# A nanobody against a Cytophagales single-stranded DNA-binding protein

A phenylalanine on a loop of this single-stranded DNA-binding protein from Cytophagales offers its ring to a nanobody's CDR3. Nearby lie a proline, several acidic side chains and an exposed strand edge. All structures and outcomes here are model predictions, untested by experiment.

Target: MKISVEKGEAKGFLPDGRHTVTITRIDEGVSEHQNVPYFAAHMESEDGYVDQRFYNSPAGHPIILSLYAAVGIKPEEGKDLDTKQLVGKHLSVEVSDHSYADPATGNERSIRQATGFRAA

Starting nanobody: QVQLVESGGGLVQAGGSLRLSCAASGFTVSSYAMRWYRQAPGKEREWVAAIIGIRGSTYYADSVKGRFTISRDNAKNTVYLQMNSLKPEDTAVYYCNVQKKLSRYTAENYWGQGTQVTVSA

Modelled complex:
Amino acid sequence: MKISVEKGEAKGFLPDGRHTVTITRIDEGVSEHQNVPYFAAHMESEDGYVDQRFYNSPAGHPIILSLYAAVGIKPEEGKDLDTKQLVGKHLSVEVSDHSYADPATGNERSIRQATGFRAA
Amino acid sequence: QVQLVESGGGLVQAGGSLRLSCAASGFTVSSYAMRWYRQAPGKEREWVAAIIGIRGSTYYADSVKGRFTISRDNAKNTVYLQMNSLKPEDTAVYYCNVQKKLSRYTAENYWGQGTQVTVSA
Repeated sequence: MKISVEKGEAKGFLPDGRHTVTITRIDEGVSEHQNVPYFAAHMESEDGYVDQRFYNSPAGHPIILSLYAAVGIKPEEGKDLDTKQLVGKHLSVEVSDHSYADPATGNERSIRQATGFRAA
Repeated sequence: QVQLVESGGGLVQAGGSLRLSCAASGFTVSSYAMRWYRQAPGKEREWVAAIIGIRGSTYYADSVKGRFTISRDNAKNTVYLQMNSLKPEDTAVYYCNVQKKLSRYTAENYWGQGTQVTVSA
């Protein structure tokens, strides 16, 4: 394997545990099989990143609200939350694996996830 | 082909020390997050420590902070876990791990065979 030495490669995943991070980017999309709208928050520190999807669904809404509370944004009844408000915000997150076996090969794979949102 | 081979486990009295080694091949340890996990019988696998990046930043689970030190020797392509002030609760099979990134969200895990650590009261 060859790695370019003179360039700052994209950061790797943050290790497990609690990290103070900054949300530096929000991307939006829909899920591949169920067409559920989502946004993905890119959360990073000096030592790595984690990307976390937040689904715009009944199950996902409490999780989104906990994210906004952690960054100090209170939702107002009757107003939509704007995901662009999250860019530049700081918070504390718990980073972990959600592991699964690849059904085709049996190899262990992980989704890296951020949970447990708290004020920084 | 990625290989991880742990060694250095054994039986030790509470309060004692052990140093585990993880010899890696098929990749350069300084290029990846190298992690130690442990698993006691009947329990889920638990993350213990990590060393990442060119600068070798280190991270520890709360249960081992101040007692365990992760390090690496890039010339030998080997990662170490120095375990001091061992407690019976540290009894487990210890595994070395590397993740290879597949996407912005996912990775493939590679594990060693494990080395047994047993801490007697």

Numbering is sequential along each chain and follows no antibody scheme. Each candidate carries swaps in the binder and is compared with the baseline, the best design so far.

## CDR2 and the acidic loop

The first candidate swaps R to D at position 55 and Q to R at position 99. In the binder, R55 forms salt bridges with target E46 and D47, and Q99 hydrogen-bonds to target D97. The predicted interaction is far weaker than the baseline's, and no reliable docking arrangement emerges. Aspartate may be repelled by the acidic pair, and arginine by target R112, but the two effects cannot be separated.

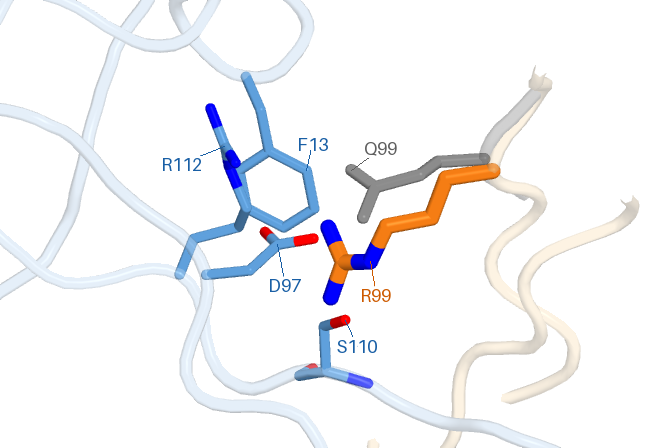
Q to R at position 99, overlaid on the earlier pose near target F13, D97, S110 and R112, with the old side chain gray, the new orange and target residues blue. Dashes in these pictures mark polar contacts in a single prediction; only those that persist from model to model count as bonds in the text.

Next comes I to V at position 52, where isoleucine rests against target P15 and D47. The modelled binder holds the target more firmly, and this candidate becomes the baseline. Valine keeps both contacts with one carbon fewer. It may fit more easily, though the contacts alone do not explain the gain.

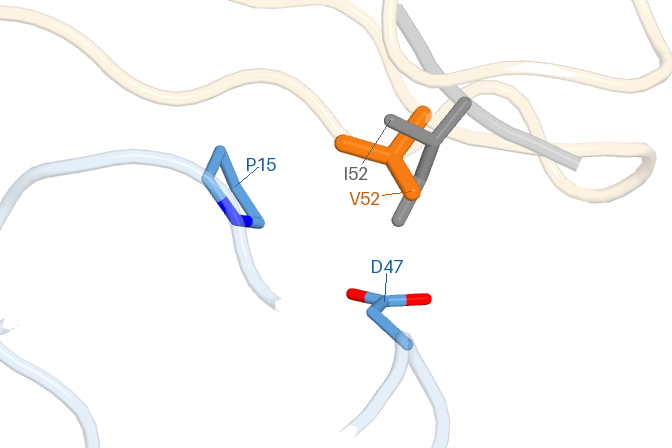
I to V at position 52, beside target P15 and D47.

Another candidate pairs R to K at position 55 with Y to S at position 105. The arginine engages target E46 and D47, while the tyrosine lies against target D51 and R53 and makes a backbone hydrogen bond with R112. The complex is expected to be about as stable as before, so the baseline stands. Lysine finds no lasting partner, serine keeps only the backbone bond, and binder R104 gains a backbone hydrogen bond to target Y49. Neither original side chain appears essential.

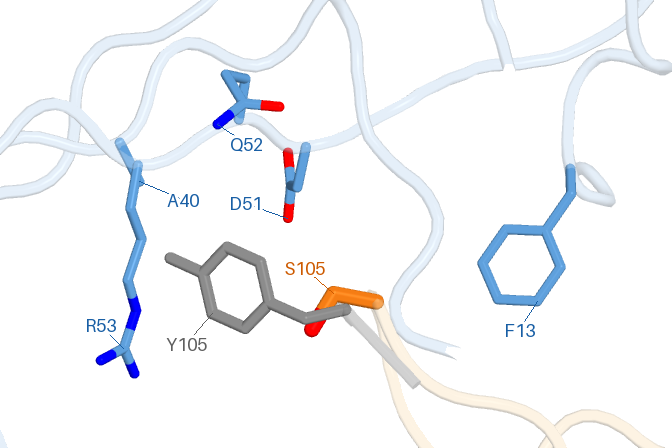
Y to S at position 105, near target F13, D51 and R53.

## CDR3 along the strand edge

The swap A to Y at position 107 replaces a methyl group that touches target F13, on a residue whose backbone pairs with target S110. This variant is predicted to be far less able to bind and has no dependable placement on the target. With the backbone held against the strand, there is probably too little room for a ring.

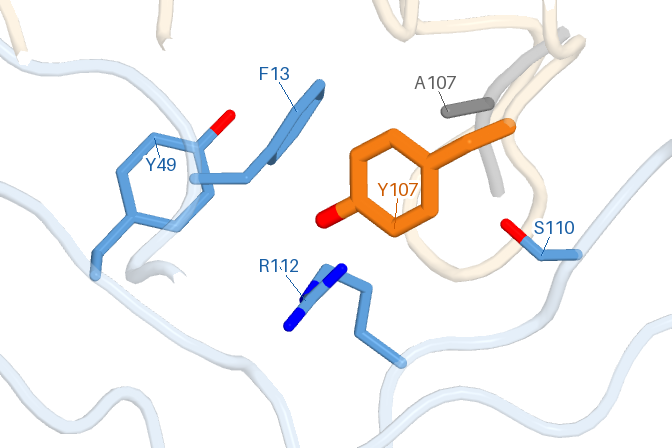
A to Y at position 107, among target F13, Y49, S110 and R112.

The next candidate combines A to M at position 33, in CDR1, with T to V at position 106. The alanine has no regular contact, and the threonine leans on target I111. In the model, this binder outperforms the baseline and replaces it. M33 reaches target P15, V106 sits against target R109, and binder E108 gains a salt bridge to that arginine. Binder K101 adds a hydrogen bond to the backbone of target K11, while binder A50 leaves P15 and R55 lets go of target E46. Added nonpolar packing may explain the gain, but neither swap can be credited alone.

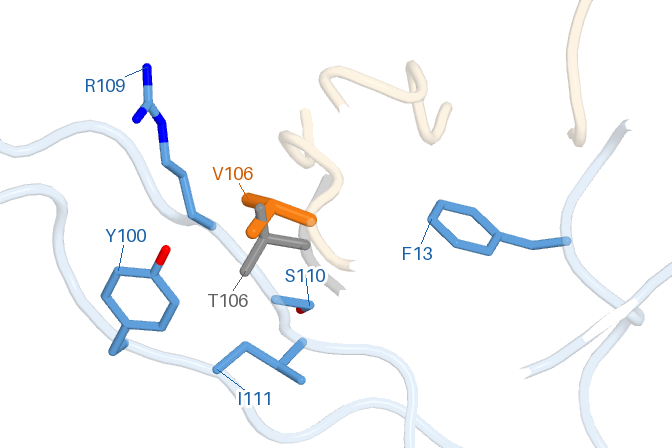
T to V at position 106, near target F13, R109, S110 and I111.

Two charges change with R to L at position 35 and E to I at position 108. Binder R35 forms salt bridges with target D16 and D97, despite the nearby R112. Binder E108 hydrogen-bonds to target N107 and pairs with R109, although it lies near the acidic D102. The computed grip is far looser. Leucine only grazes target D16 and R112, and isoleucine merely rests on N107. The lost salt bridges are a likely cause, with each swap's share unknown.

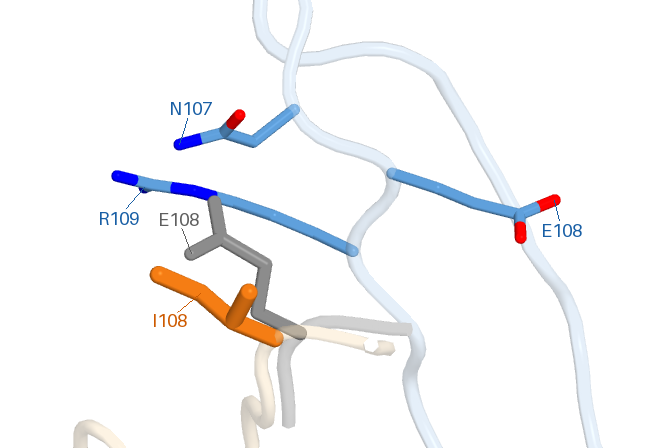
E to I at position 108, beside target N107, E108 and R109.

## The CDR3 tip and the aromatic patch

The swap K to R at position 101 alters a residue that lies across target F13 and Y49 and hydrogen-bonds to Y49 and the K11 backbone. The predicted interaction roughly matches that of the baseline, which stays. Arginine retains the F13 contact and the Y49 hydrogen bond but gives up the rest. Either long, basic side chain seems to suit this aromatic surface.

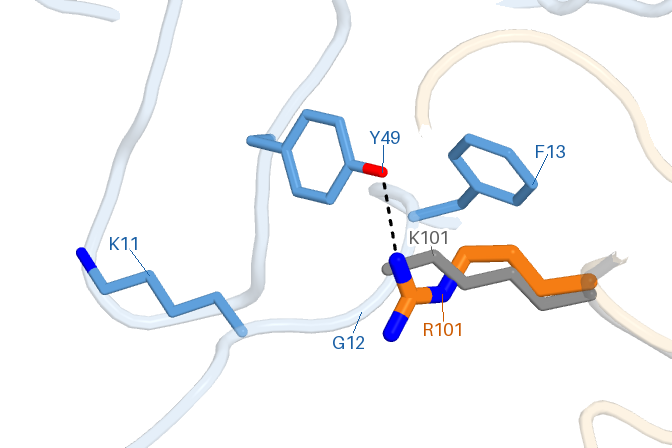
K to R at position 101, near target K11, G12, F13 and Y49.

A further candidate makes L to F at position 102 and A to V at position 107. The leucine rests on target R109, and the alanine on target F13. The modelled binder holds the target far less firmly. Phenylalanine still meets R109, and valine keeps alanine's contacts while also pressing on target S110. However, binder K101 loses its K11 bond and Y49 packing, and binder R104 its bond to Y49. Crowding at 107 would agree with the tyrosine result, though phenylalanine may contribute.

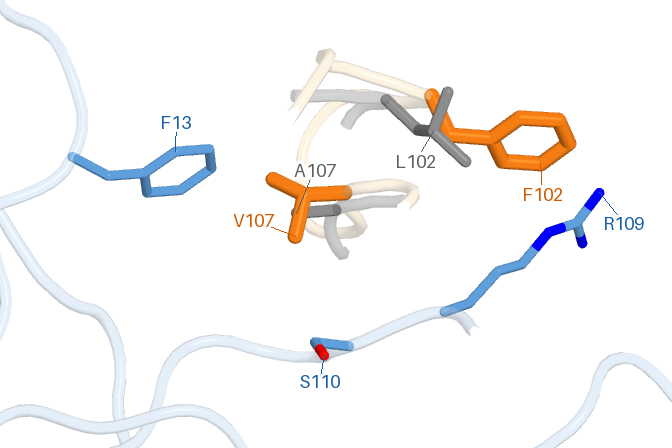
A to V at position 107 and L to F at position 102, with target F13, R109 and S110.

The swap S to N at position 103 changes a serine that only brushes target F13 and Y49. The complex is expected to remain about as stable, and the baseline is kept. Asparagine is equally peripheral, which probably explains the indifference.

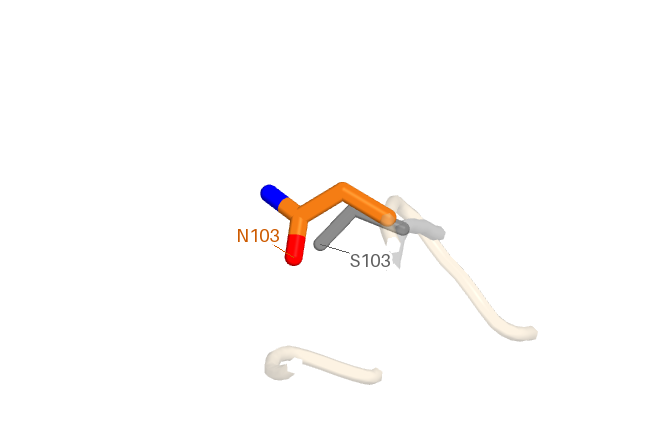
S to N at position 103, with no target residue close enough to draw.

With K to R at position 100, the candidate replaces a lysine that has no consistent target partner. It is predicted to bind about as well and is not adopted. Arginine preserves the charge and likewise finds no partner.

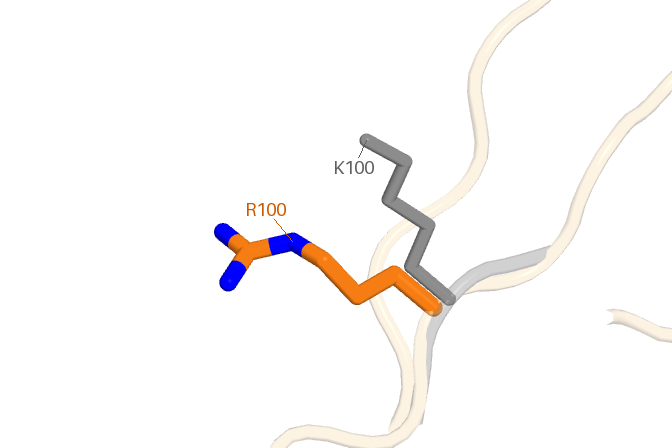
K to R at position 100, with no target residue near enough to show.

Then L to T at position 102 accompanies S to Y at position 103, replacing the leucine on target R109 and the peripheral serine. This binder falls far short of the baseline in the model. Threonine scarcely reaches R109, and tyrosine only skims it and target F13. Binder K101 loses its K11 bond and Y49 packing, and binder E108 its salt bridge. Reduced packing, added bulk or both may unsettle the loop.

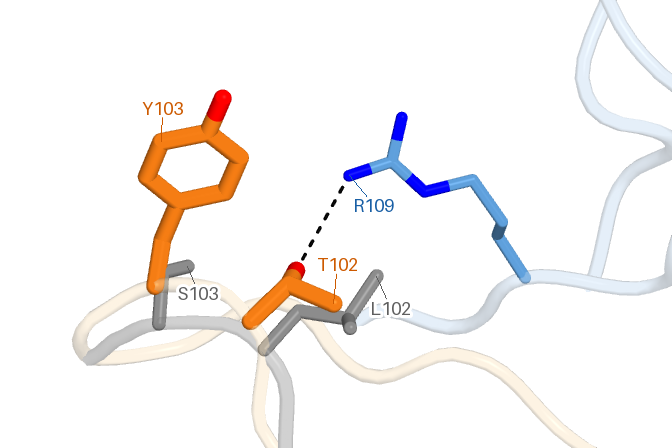
S to Y at position 103 and L to T at position 102, near target R109.

## The charged rim and neighboring loops

The next swaps are L to Y at position 102 and Y to D at position 105, whose original side chains rest on target R109 and D51, respectively. The predicted grip is weaker. Y102 maintains the R109 contact, D105 keeps only its backbone bond to target R112, and binder K101 releases target K11. Since serine was tolerated at 105 in another pairing, repulsion from D51 or the ring at 102 is a likelier cause than lost packing.

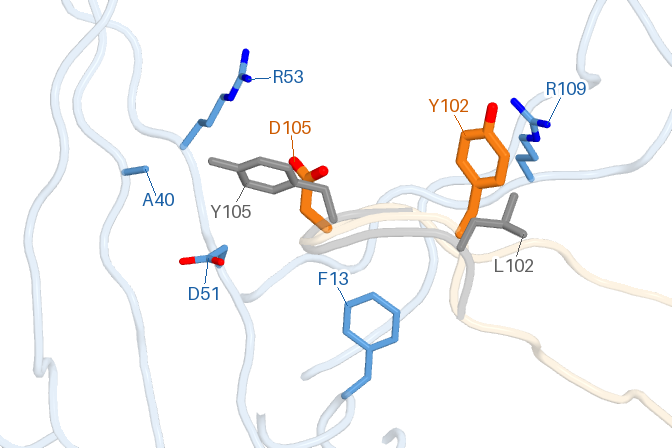
Y to D at position 105 and L to Y at position 102, near target F13, D51, R53 and R109.

Another candidate introduces Q to Y at position 99 and E to W at position 108. The glutamine bonds to target D97, and the glutamate to target N107 and R109. The computed interaction is far weaker, with no trustworthy bound arrangement. Large rings plausibly disrupt these polar pairings, but either swap could be responsible.

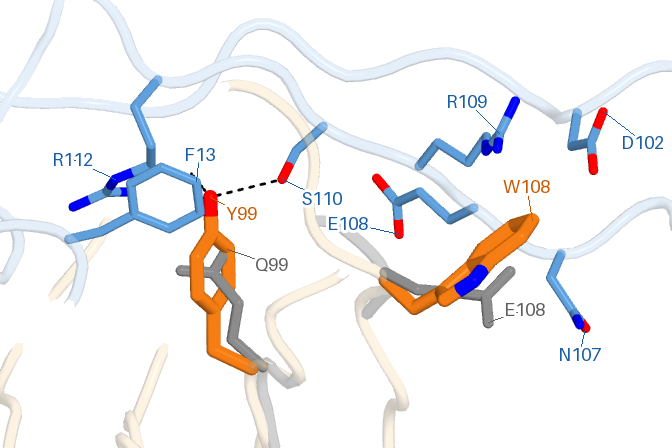
E to W at position 108 and Q to Y at position 99, near target F13, N107, R109 and R112.

The swap R to Q at position 104 removes an arginine that forms salt bridges with target D27 and D51 but sits near target R25. The modelled binder holds on about as firmly, leaving the baseline unchanged. Glutamine hydrogen-bonds to D51, keeps the backbone bond to target Y49 and packs against that residue. These contacts and relief from R25 may offset the lost bridges.

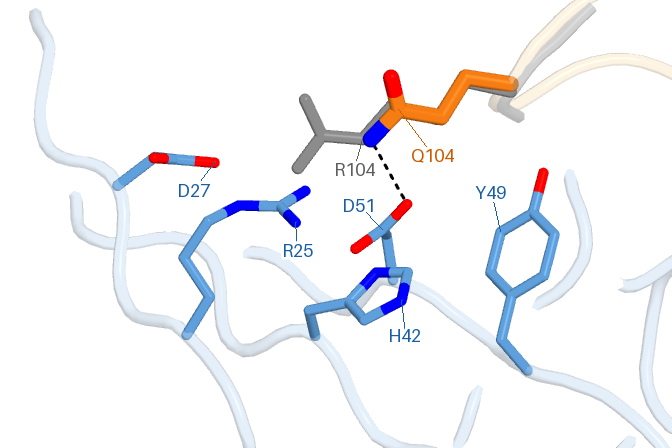
R to Q at position 104, near target R25, D27, Y49 and D51.

A candidate then joins G to K at position 53 with K to R at position 101. The glycine has no steady partner, while the lysine engages target K11, F13 and Y49. The complex is expected to be more stable, and both swaps are kept. K53 hydrogen-bonds to the backbone of target A10, and R101 holds F13 and Y49. Binder A50 returns to target P15 and R55 to target E46, while binder R104 and N109 lose hydrogen bonds to target Y49 and D97. Because R101 alone changed little, the gain probably comes from K53, by itself or in combination.

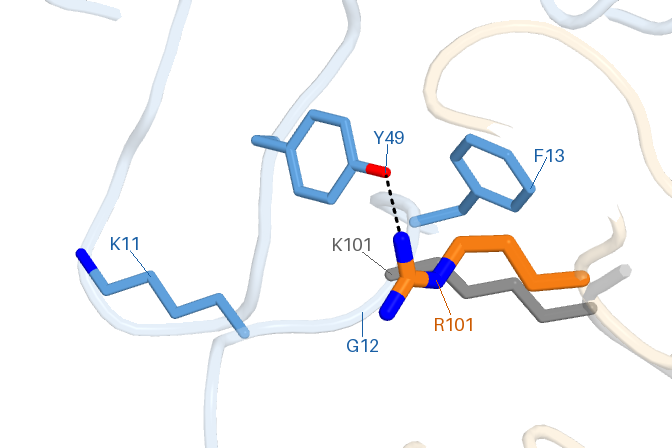
K to R at position 101, beside target K11, G12, F13 and Y49.

## What the surface asks for

The best design carries M33, V52, K53, R101 and V106. It is predicted to bind far better than the starting nanobody, with a confidently modelled interface.

Final nanobody: QVQLVESGGGLVQAGGSLRLSCAASGFTVSSYMMRWYRQAPGKEREWVAAIVKIRGSTYYADSVKGRFTISRDNAKNTVYLQMNSLKPEDTAVYYCNVQKRLSRYVAENYWGQGTQVTVSA

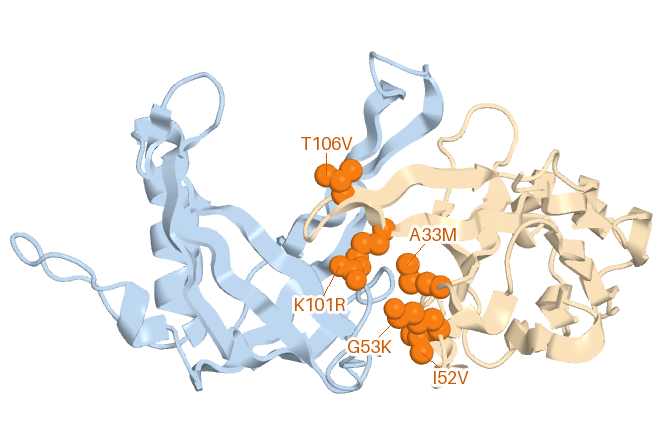
The final complex, with the target pale blue, the binder pale orange and the changed side chains as orange spheres.

The predictions favor a CDR3 whose backbone pairs with the target's strand edge through binder positions 105, 107 and 109. Target F13 is best met by a small alanine at 107 and a lysine or arginine at 101. Nonpolar side chains suit target P15 (binder M33 and V52) and the stem of target R109 (binder L102 and V106), while lysine at 53 reaches the target's backbone.

The favored designs also keep binder R35 against target D16 and D97, Q99 against D97, and E108 against target N107 and R109, although these were changed only in paired swaps. Binder positions 100, 103 and 104 accept modest polar replacements. The predictions argue most clearly against bulk at 107. Less certainly, they discourage replacing L102, putting rings at 99, 103 or 108, and placing acids at 55 or 105, opposite the target's own carboxylates.